Redesigning a minibinder against a ChsH2 OB-fold protein

The starting design is a 92-residue minibinder that lays its second strand alongside a strand of the target and rests its second helix on the neighbouring sheet. The target is a ChsH2 C-terminal OB-fold domain-containing protein from Betaproteobacteria.

Target sequence: MYVAPYPLWSPEPDAGLLASRAADTGELIFPAFPDASPLAARHAPVALPSIGEVYSFTVIHPTAKSGLAPYALGYVDLPGPVRIFGRLQGKARPAIGERYRAVPDEQFGYVFEAVEGASA

Starting design: GEEEKEEEEEVEKEEIKMSKEEALELIKEVAENYEEFDEDALLILIPLLGAFAIEYPGELGEEADELAQILARRTRKKKKKKKHEITITFTD

Predicted structure:
Amino acid sequence: MYVAPYPLWSPEPDAGLLASRAADTGELIFPAFPDASPLAARHAPVALPSIGEVYSFTVIHPTAKSGLAPYALGYVDLPGPVRIFGRLQGKARPAIGERYRAVPDEQFGYVFEAVEGASA
Amino acid sequence: GEEEKEEEEEVEKEEIKMSKEEALELIKEVAENYEEFDEDALLILIPLLGAFAIEYPGELGEEADELAQILARRTRKKKKKKKHEITITFTD
């Protein structure tokens, strides 16, 4: 079970991943700084939209001894903009530009699940 | 005369094979010296940390996952750069 020293998700009912926006540059940083961090004073918390697009990904083929199937990790660009690294699931293989949604996960804190496309 | 301009958006495909011992040694080096790796190197090394976290669940895996997230924070959105489709295969 992943336990972050700081909240990954906005505490509101429509939770989004929580980032910090730098006061001087407007740049978004994920994960957000905890309130106790000295850096928090120069940043404001921002809940992120949950759907973004795959920027890059890596498929991992574990050792055969593990018995584990291949899986994907990658970077998703959320509106903001902000680029977030995480597990990509819901499809056998992701593709660059595909839409994924951040969802809570007990093991990883969050994962990105493939969104059924609106195109088609 | 109109010319097509589709540069700056290219996909680089890479295949990397390594043993678990090689991955562990690289992860230790990253953990101790991550300020010395450029952002392009970190784009590859961060998924390796994530894979290590999955392969070694427990406290070691949690530490590797946390390091991957810290380093991903340093990998900021840049102007147009190559996009990567990477395959990492553990050989043993």
């Amino acid at each position: 079970m992943y336990v972050a020293p700081y909240p990954l998700w906005s505490p509101e009912p429509d939770a989004g991943l929580l980032a910090s926006r730098a006061a001087d540059t407007g740049e978004l940083i994920f994960p957000a700084f905890p309130d106790a961090s000295p850096l928090a004073a120069r940043h404001a918390p921002v809940a992120l939209p949950s759907i973004g697009e795959v920027y890059s990904f890596t498929v991992i083929h574990p050792t055969a001894k593990s018995g584990l199937a291949p899986y994907a990790l990658g970077y998703v660009d959320l509106p903001g903009p902000v680029r977030i690294f995480g597990r990509l699931q819901g499809k056998a293989r992701p593709a660059i530009g595909e839409r994924y949604r951040a969802v809570p996960d007990e093991q990883f804190g969050y994962v990105f699940e493939a969104v059924e496309g609106a195109s088609a | 005369g109109e010319e097509e301009k589709e540069e700056e958006e290219e996909v680089e495909k890479e295949e990397i094979k390594m043993s678990k011992e090689e991955a562990l040694e690289l992860i230790k080096e990253v953990a101790e010296n991550y300020e010395e790796f450029d952002e392009d190197a970190l784009l590859i090394l961060i998924p390796l940390l994530g894979a290590f976290a999955i392969e070694y669940p427990g406290e070691l895996g949690e530490e590797a996952d946390e390091l991957a997230q810290i380093l991903a924070r340093r990998t900021r959105k840049k102007k147009k750069k190559k996009k990567h489709e990477i395959t990492i295969t553990f050989t043993d």

Binder residues H84, I86, I88 and F90 pair through backbone hydrogen bonds with target F57, V59 and H61. All structures and binding effects here come from computation, not measurement. Each step makes replacements in the parent sequence, the best design up to that point.

1. I'm worried R73→F with K83→L might wreck binding. Should I be? Result: Yes, binding is predicted to worsen greatly. In the parent, R73 in helix 3 touches target I29 and hydrogen-bonds to the backbone of target P31, while K83 in strand 2 lies against target Y55 and I96. Phenylalanine cannot make that side-chain bond, but the variant has no reliable placement, so the cause is uncertain. The parent stays.

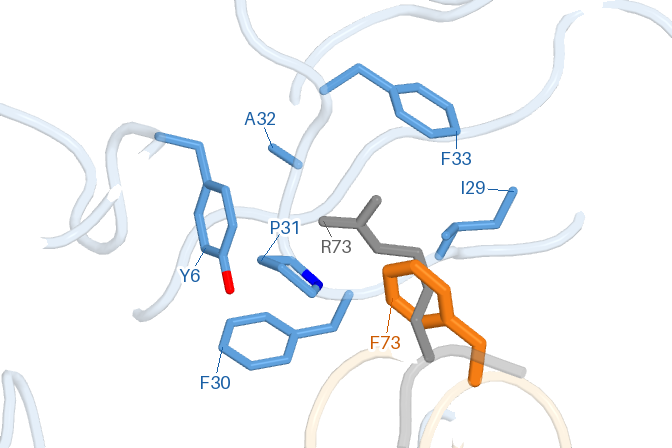
R73→F is shown near target I29, F30 and P31, with the old side chain gray, the new one orange and target residues blue. Only one of the repeated predictions is pictured each time, with dashes for its possible hydrogen bonds; the text follows the consensus of the predictions, so the two can differ.

2. Could you check whether P47→G with E55→Q gives the target a stronger partner? Result: No, a much weaker one is predicted, and the pair is dropped. Both positions are in helix 2, where P47 meets target T58 and F85, and E55 meets target P62. Glycine may remove packing and loosen the helix, although the new contacts cannot be modelled with confidence.

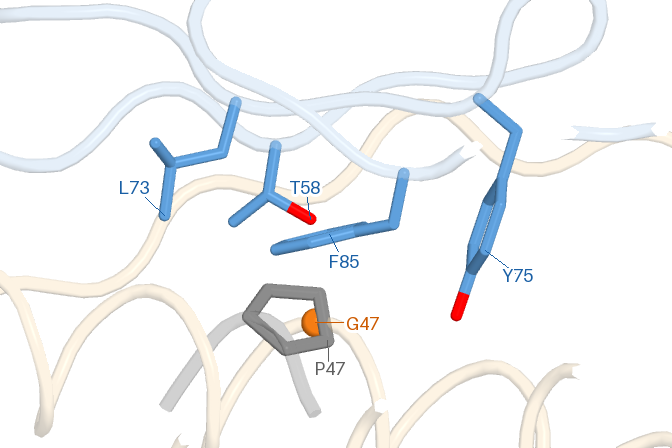
P47→G is shown with target T58, L73, Y75 and F85.

3. Would the variant with R73→Y and I88→K bind less well than the parent sequence? Result: Yes, far less well in the prediction, so it is discarded. I88 in strand 2 rests on target T58 and I60. Lysine there plausibly forces a charge into a sheltered site, and tyrosine may forfeit R73's bond to target P31. No dependable pose confirms either idea.

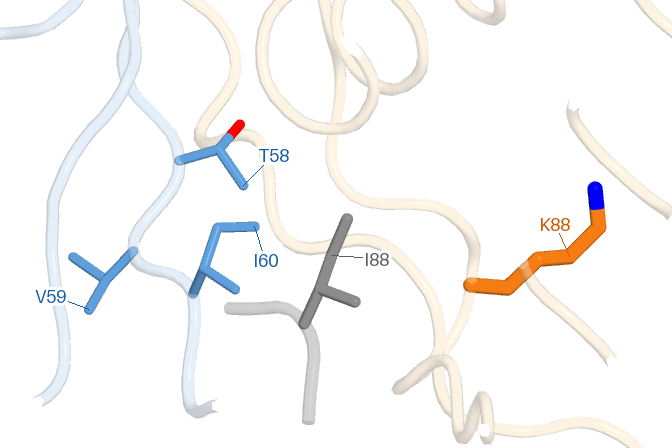
I88→K is laid onto the earlier design's pose, beside target T58, V59 and I60.

4. Is R76→S with H84→K something I'd regret ordering? Result: Not really; predicted binding is about unchanged. Loop residue R76 has no steady contact, and serine only grazes target F30 and R83. K84 keeps the bonds to target S56 and F57, presumably because they use its backbone. A bond to target Y55 shifts from binder K82 to K81. The parent is retained.

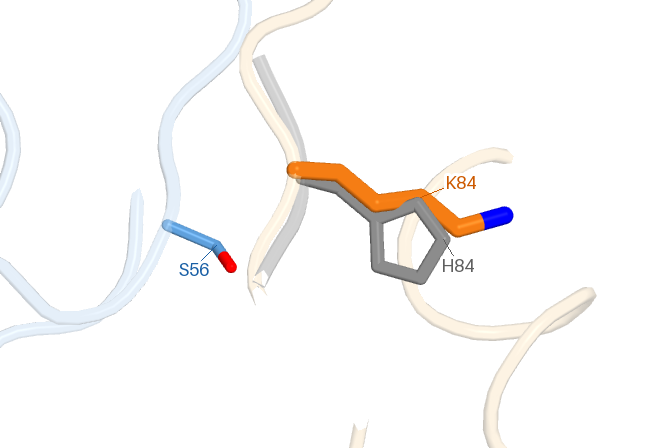
H84→K is shown beside target S56.

5. Should I worry that K20→D with I54→M might wreck binding? Result: Yes, binding is expected to worsen, so neither is kept. K20 in helix 1 touches target T63, and I54 in helix 2 sits against target Y71 and F108. Branched isoleucine may fit those rings better than flexible methionine, but the variant's position is too uncertain to assign blame.

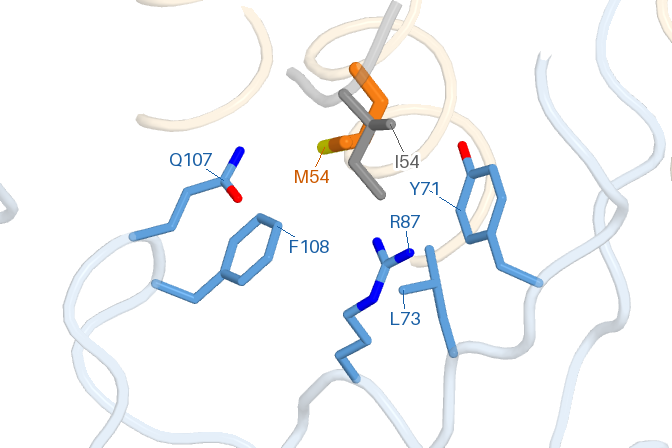
I54→M is shown among target Y71, L73 and F108.

6. Does E55→L with I88→F give the target a stronger partner? Result: No, a far weaker one is computed, and the parent stands. The old contacts are E55 with target P62 and I88 with target T58 and I60; the new ones are unresolved. Phenylalanine could be too bulky beside the paired strands, though leucine may also contribute.

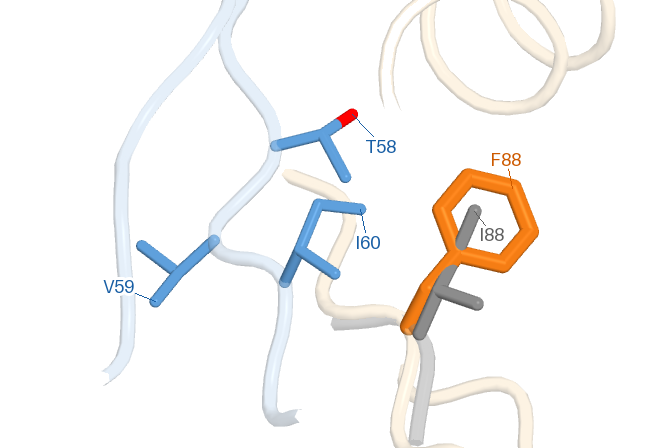
I88→F is shown with target T58, V59 and I60.

7. Would E55→K with E66→D bind less well than the parent sequence? Result: Yes, predicted binding falls sharply, and both are set aside. E55 touches target P62, whereas E66 in helix 3 has no lasting contact. Reversing the charge at 55 could matter, as could aspartate's poorer fit to a helix. The variant lacks a trustworthy pose to distinguish them.

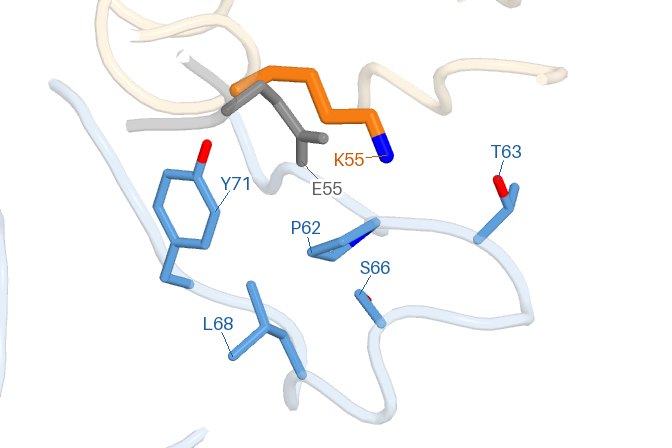
E55→K is shown near target P62, T63 and S66.

8. Would I regret ordering E55→H with R73→Q? Result: Probably; modelled binding gets worse, so the parent remains. H55 still rests on target P62. Q73, however, only brushes target F30 and P31, without arginine's packing on target I29 or its bond to P31. The shorter reach may explain the loss, but the replacements are not tested separately.

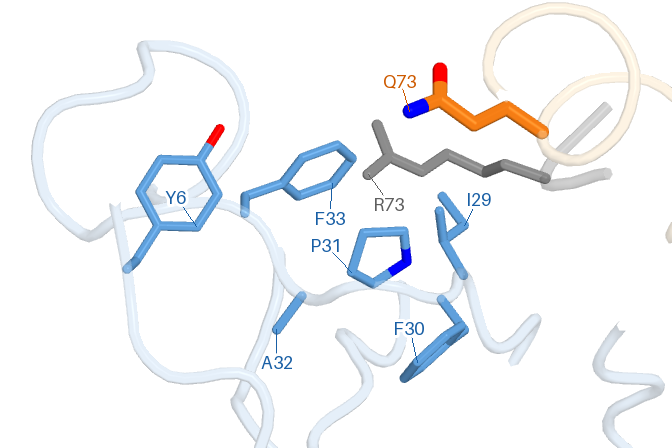
R73→Q is shown near target I29, F30 and P31.

9. I'm worried T75→M with R76→Q might wreck binding. Should I be? Result: No, the pair is predicted to enhance it, and both enter the parent sequence. Neither old residue holds a steady contact. M75, at the end of helix 3, now lies against target Y75. Q76 hydrogen-bonds to the backbone of target F30, nestles against target F30 and V82, and pairs backbones with target R83. Binder L42 gains a backbone bond to target Y75, while binder R73 leaves target I29. Anchoring this previously unengaged segment probably outweighs that loss.

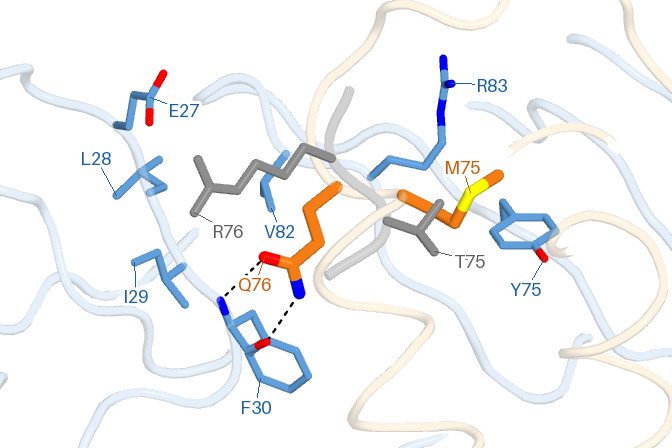
R76→Q and T75→M are shown with target F30, Y75, V82 and R83.

10. Could you check whether E55→A with E85→S makes a stronger partner? Result: No, a weaker one is predicted, and it is not adopted. Alanine loses the contact with target P62. In strand 2, serine still touches target F57 but gives up target I96 and trades the salt bridge with target R93 for a hydrogen bond. Binder Q76 also loses its pairing with target R83. Both new side chains may simply be too short.

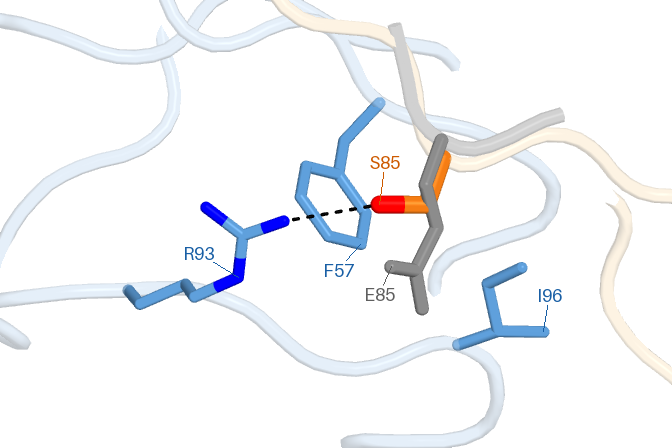
E85→S is shown with target F57, R93 and I96.

11. Would M75→V with K79→R bind less well than the parent sequence? Result: No, it is expected to bind better, and both carry forward. Valine only skims target Y75 and R83, where methionine rests firmly on that tyrosine. In the loop, R79 keeps lysine's faint contact with target R83 and adds one with target Y55. Binder L42 loses its bond to target Y75. These contacts do not explain the gain.

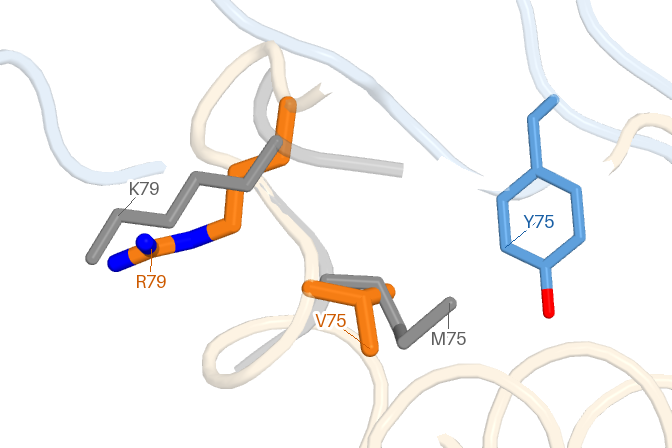
The M75→V and K79→R replacements are shown with target Y75.

12. Is G50→A with E55→Q something I'd regret ordering? Result: No, it improves predicted binding and becomes the parent sequence. G50 in helix 2 hardly reaches target L73, whereas alanine sets a methyl group against target F85 and may steady the helix. In the parent, E55 by now hydrogen-bonds to target T63's side chain and backbone. Glutamine keeps those bonds and the contact with target P62, and adds packing on T63. Either replacement could supply the benefit.

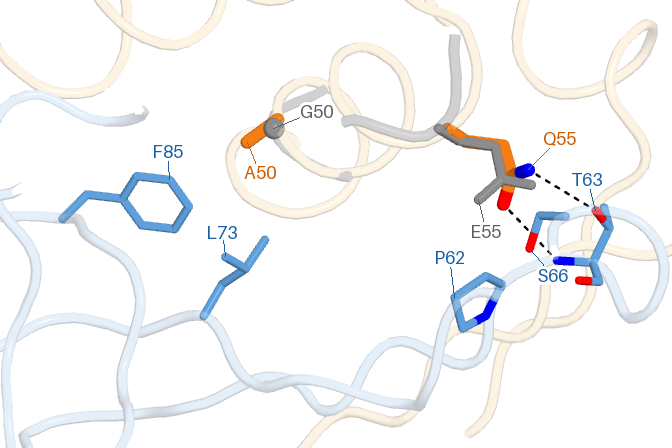
E55→Q and G50→A are shown with target P62, T63, L73 and F85.

13. Should I worry that L43→Q with Q76→M might wreck binding? Result: Yes, a large loss is predicted, and the parent stays. Q43 in helix 2 still touches target Y75 but exchanges the backbone bond to it for a bond to target S56. M76 loses glutamine's hold on target F30, V82 and R83, perhaps because it lacks the hydrogen-bonding amide. Binder H84 also loses its bond to target S56.

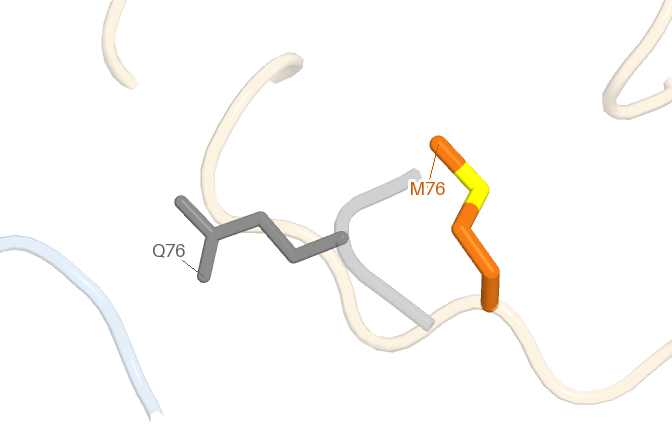
Q76→M is shown with the old binder laid onto the new pose and no target residue close enough to draw.

14. Does I46→A with Q76→R give the target a stronger partner? Result: No, a much weaker one is modelled, so both are dropped. I46 in helix 2 presses on target F85, which alanine scarcely reaches. R76 abandons glutamine's contacts for a salt bridge with target E27, while binder K77 loses its own bridge to that residue. The variant seems to sacrifice packing merely to exchange one charge pair for another.

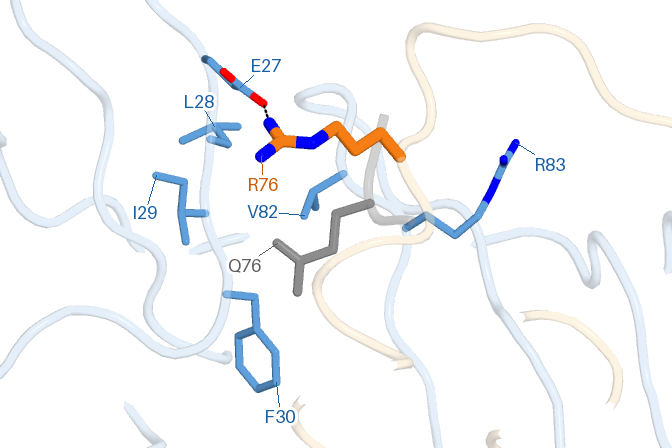
Q76→R is shown near target E27, F30, V82 and R83.

15. Would Q76→R with E85→W bind less well than the parent sequence? Result: Yes, far less well by computation, and neither is kept. R76 again takes target E27 from binder K77 and leaves target F30, V82 and R83. W85 leans on target F57 and R93 but cannot form glutamate's salt bridge. The recurring losses suggest that Q76 matters, although it is never replaced alone.

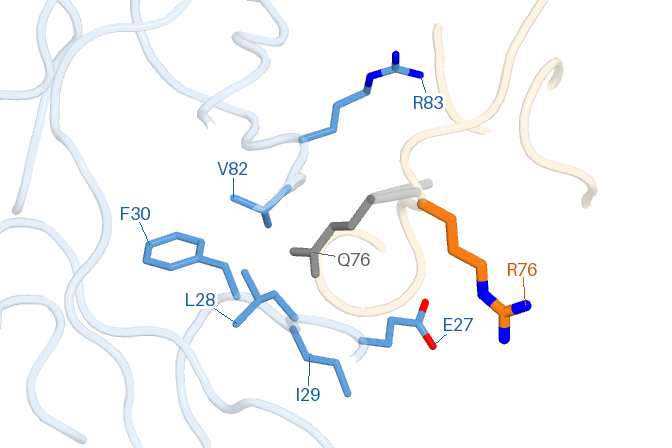
Q76→R is shown with target E27, F30, V82 and R83.

16. Would I regret ordering K78→P with K83→M? Result: Not really; predicted binding is about the same, and the parent is retained. Loop residue K78 touches target P81, and proline adds target D77, V82 and R83 without evident benefit. M83 meets target Y55 and I96 just as lysine does, suggesting that this site uses the side chain's nonpolar length more than its charge.

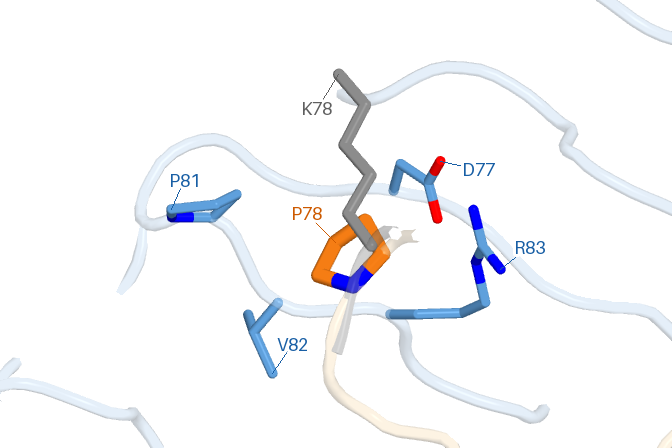
K78→P is shown with target D77, P81, V82 and R83.

17. I'm worried A50→V with A51→P might wreck binding. Should I be? Result: Yes, binding is predicted to worsen severely, so the pair is discarded. V50 keeps target F85, P51 keeps target I60, and both add target L73. Yet binder Q55 loses packing and a hydrogen bond at target T63. Proline within helix 2, next to a bulkier valine, may distort the helix.

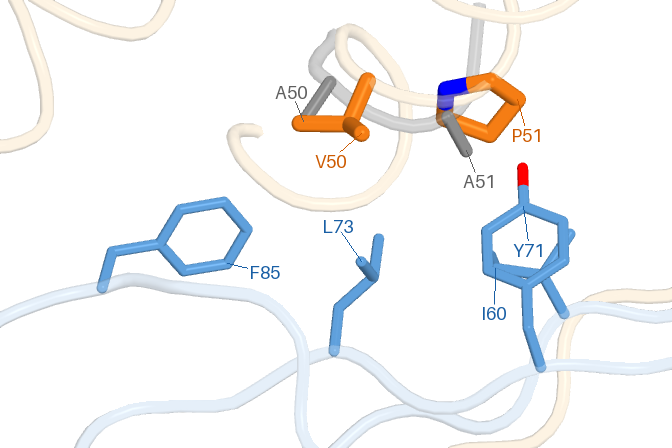
A51→P and A50→V are shown with target I60, Y71, L73 and F85.

18. Could you check whether Y56→T with H84→Y makes a stronger partner? Result: No, an equivalent one is predicted, and the parent stands. Loop residue Y56 only grazes target T63, and threonine has no steady contact. Y84 preserves the backbone bonds to target S56 and F57, again implying a tolerant position. Binder F90 gains packing on target T63 as binder Q55 loses packing and a bond there.

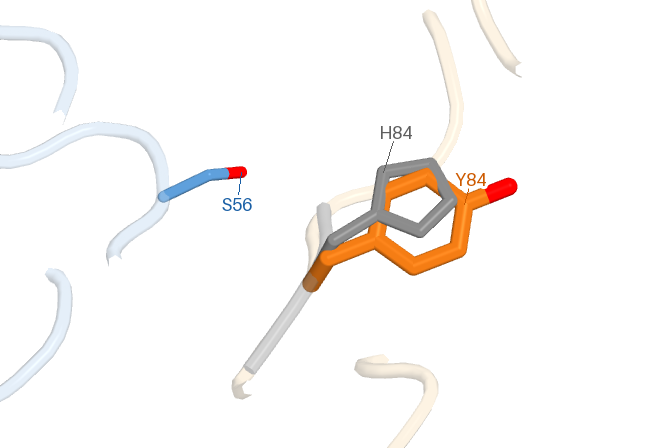
H84→Y is shown beside target S56.

19. Would V11→I with K78→Y bind less well than the parent sequence? Result: No, about as well in the prediction, so the parent is unchanged. In strand 1, isoleucine touches target I96 as the similar valine does. Y78 exchanges packing on target P81 for a backbone bond to target R83, apparently an even trade.

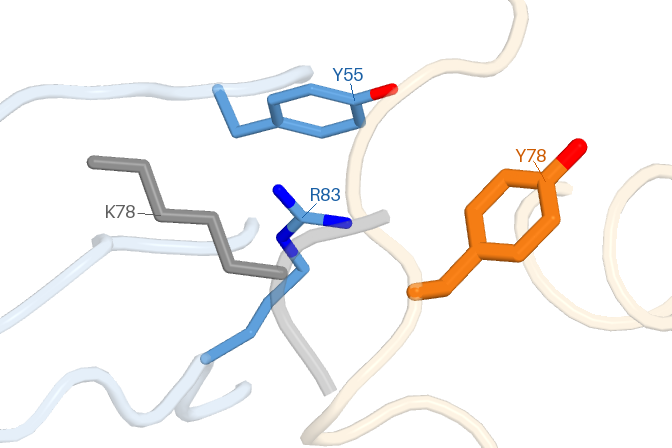
K78→Y is shown near target Y55 and R83, with the old binder laid onto the new pose.

The best design overall comes from step 12 and carries G50→A, E55→Q, T75→V, R76→Q and K79→R. It is predicted to bind far better than the start, with a confidently modelled interface.

Final design: GEEEKEEEEEVEKEEIKMSKEEALELIKEVAENYEEFDEDALLILIPLLAAFAIQYPGELGEEADELAQILARRVQKKRKKKKHEITITFTD

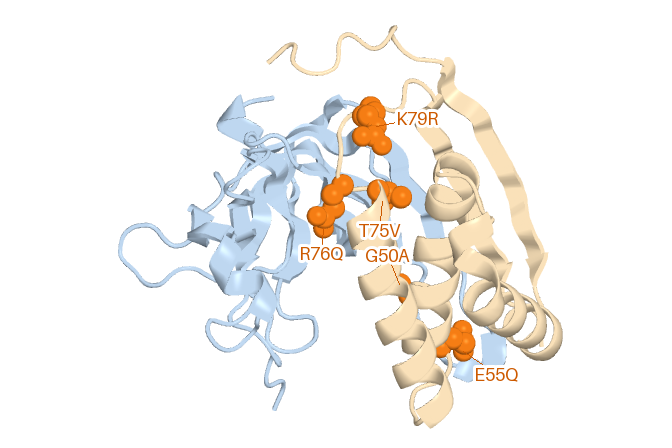
The final complex is shown with the target pale blue, the binder pale orange and side chains that differ from the start as orange spheres.

For this target, the predictions favor a binder strand that pairs with target F57, V59 and H61. Along it, they favor isoleucine at 88 against target T58 and I60, and glutamate at 85 opposite target R93. Binder positions 83 and 84 tolerate some variation, as do 11 and 78 elsewhere.

In helix 2, they favor compact nonpolar residues, I46, P47, A50, A51 and I54, over target F85, I60 and Y71, followed by glutamine at 55 to reach target T63. Where helix 3 ends, they favor V75 together with R79, and a neutral amide at 76 that can hydrogen-bond to target F30's backbone.

Because the replacements come in pairs, each preference is an inference. The predictions argue against lysine or phenylalanine at binder position 88, methionine or arginine at 76, smaller side chains at 46 or 47, loss of the charge at 85, and valine with proline at 50 and 51.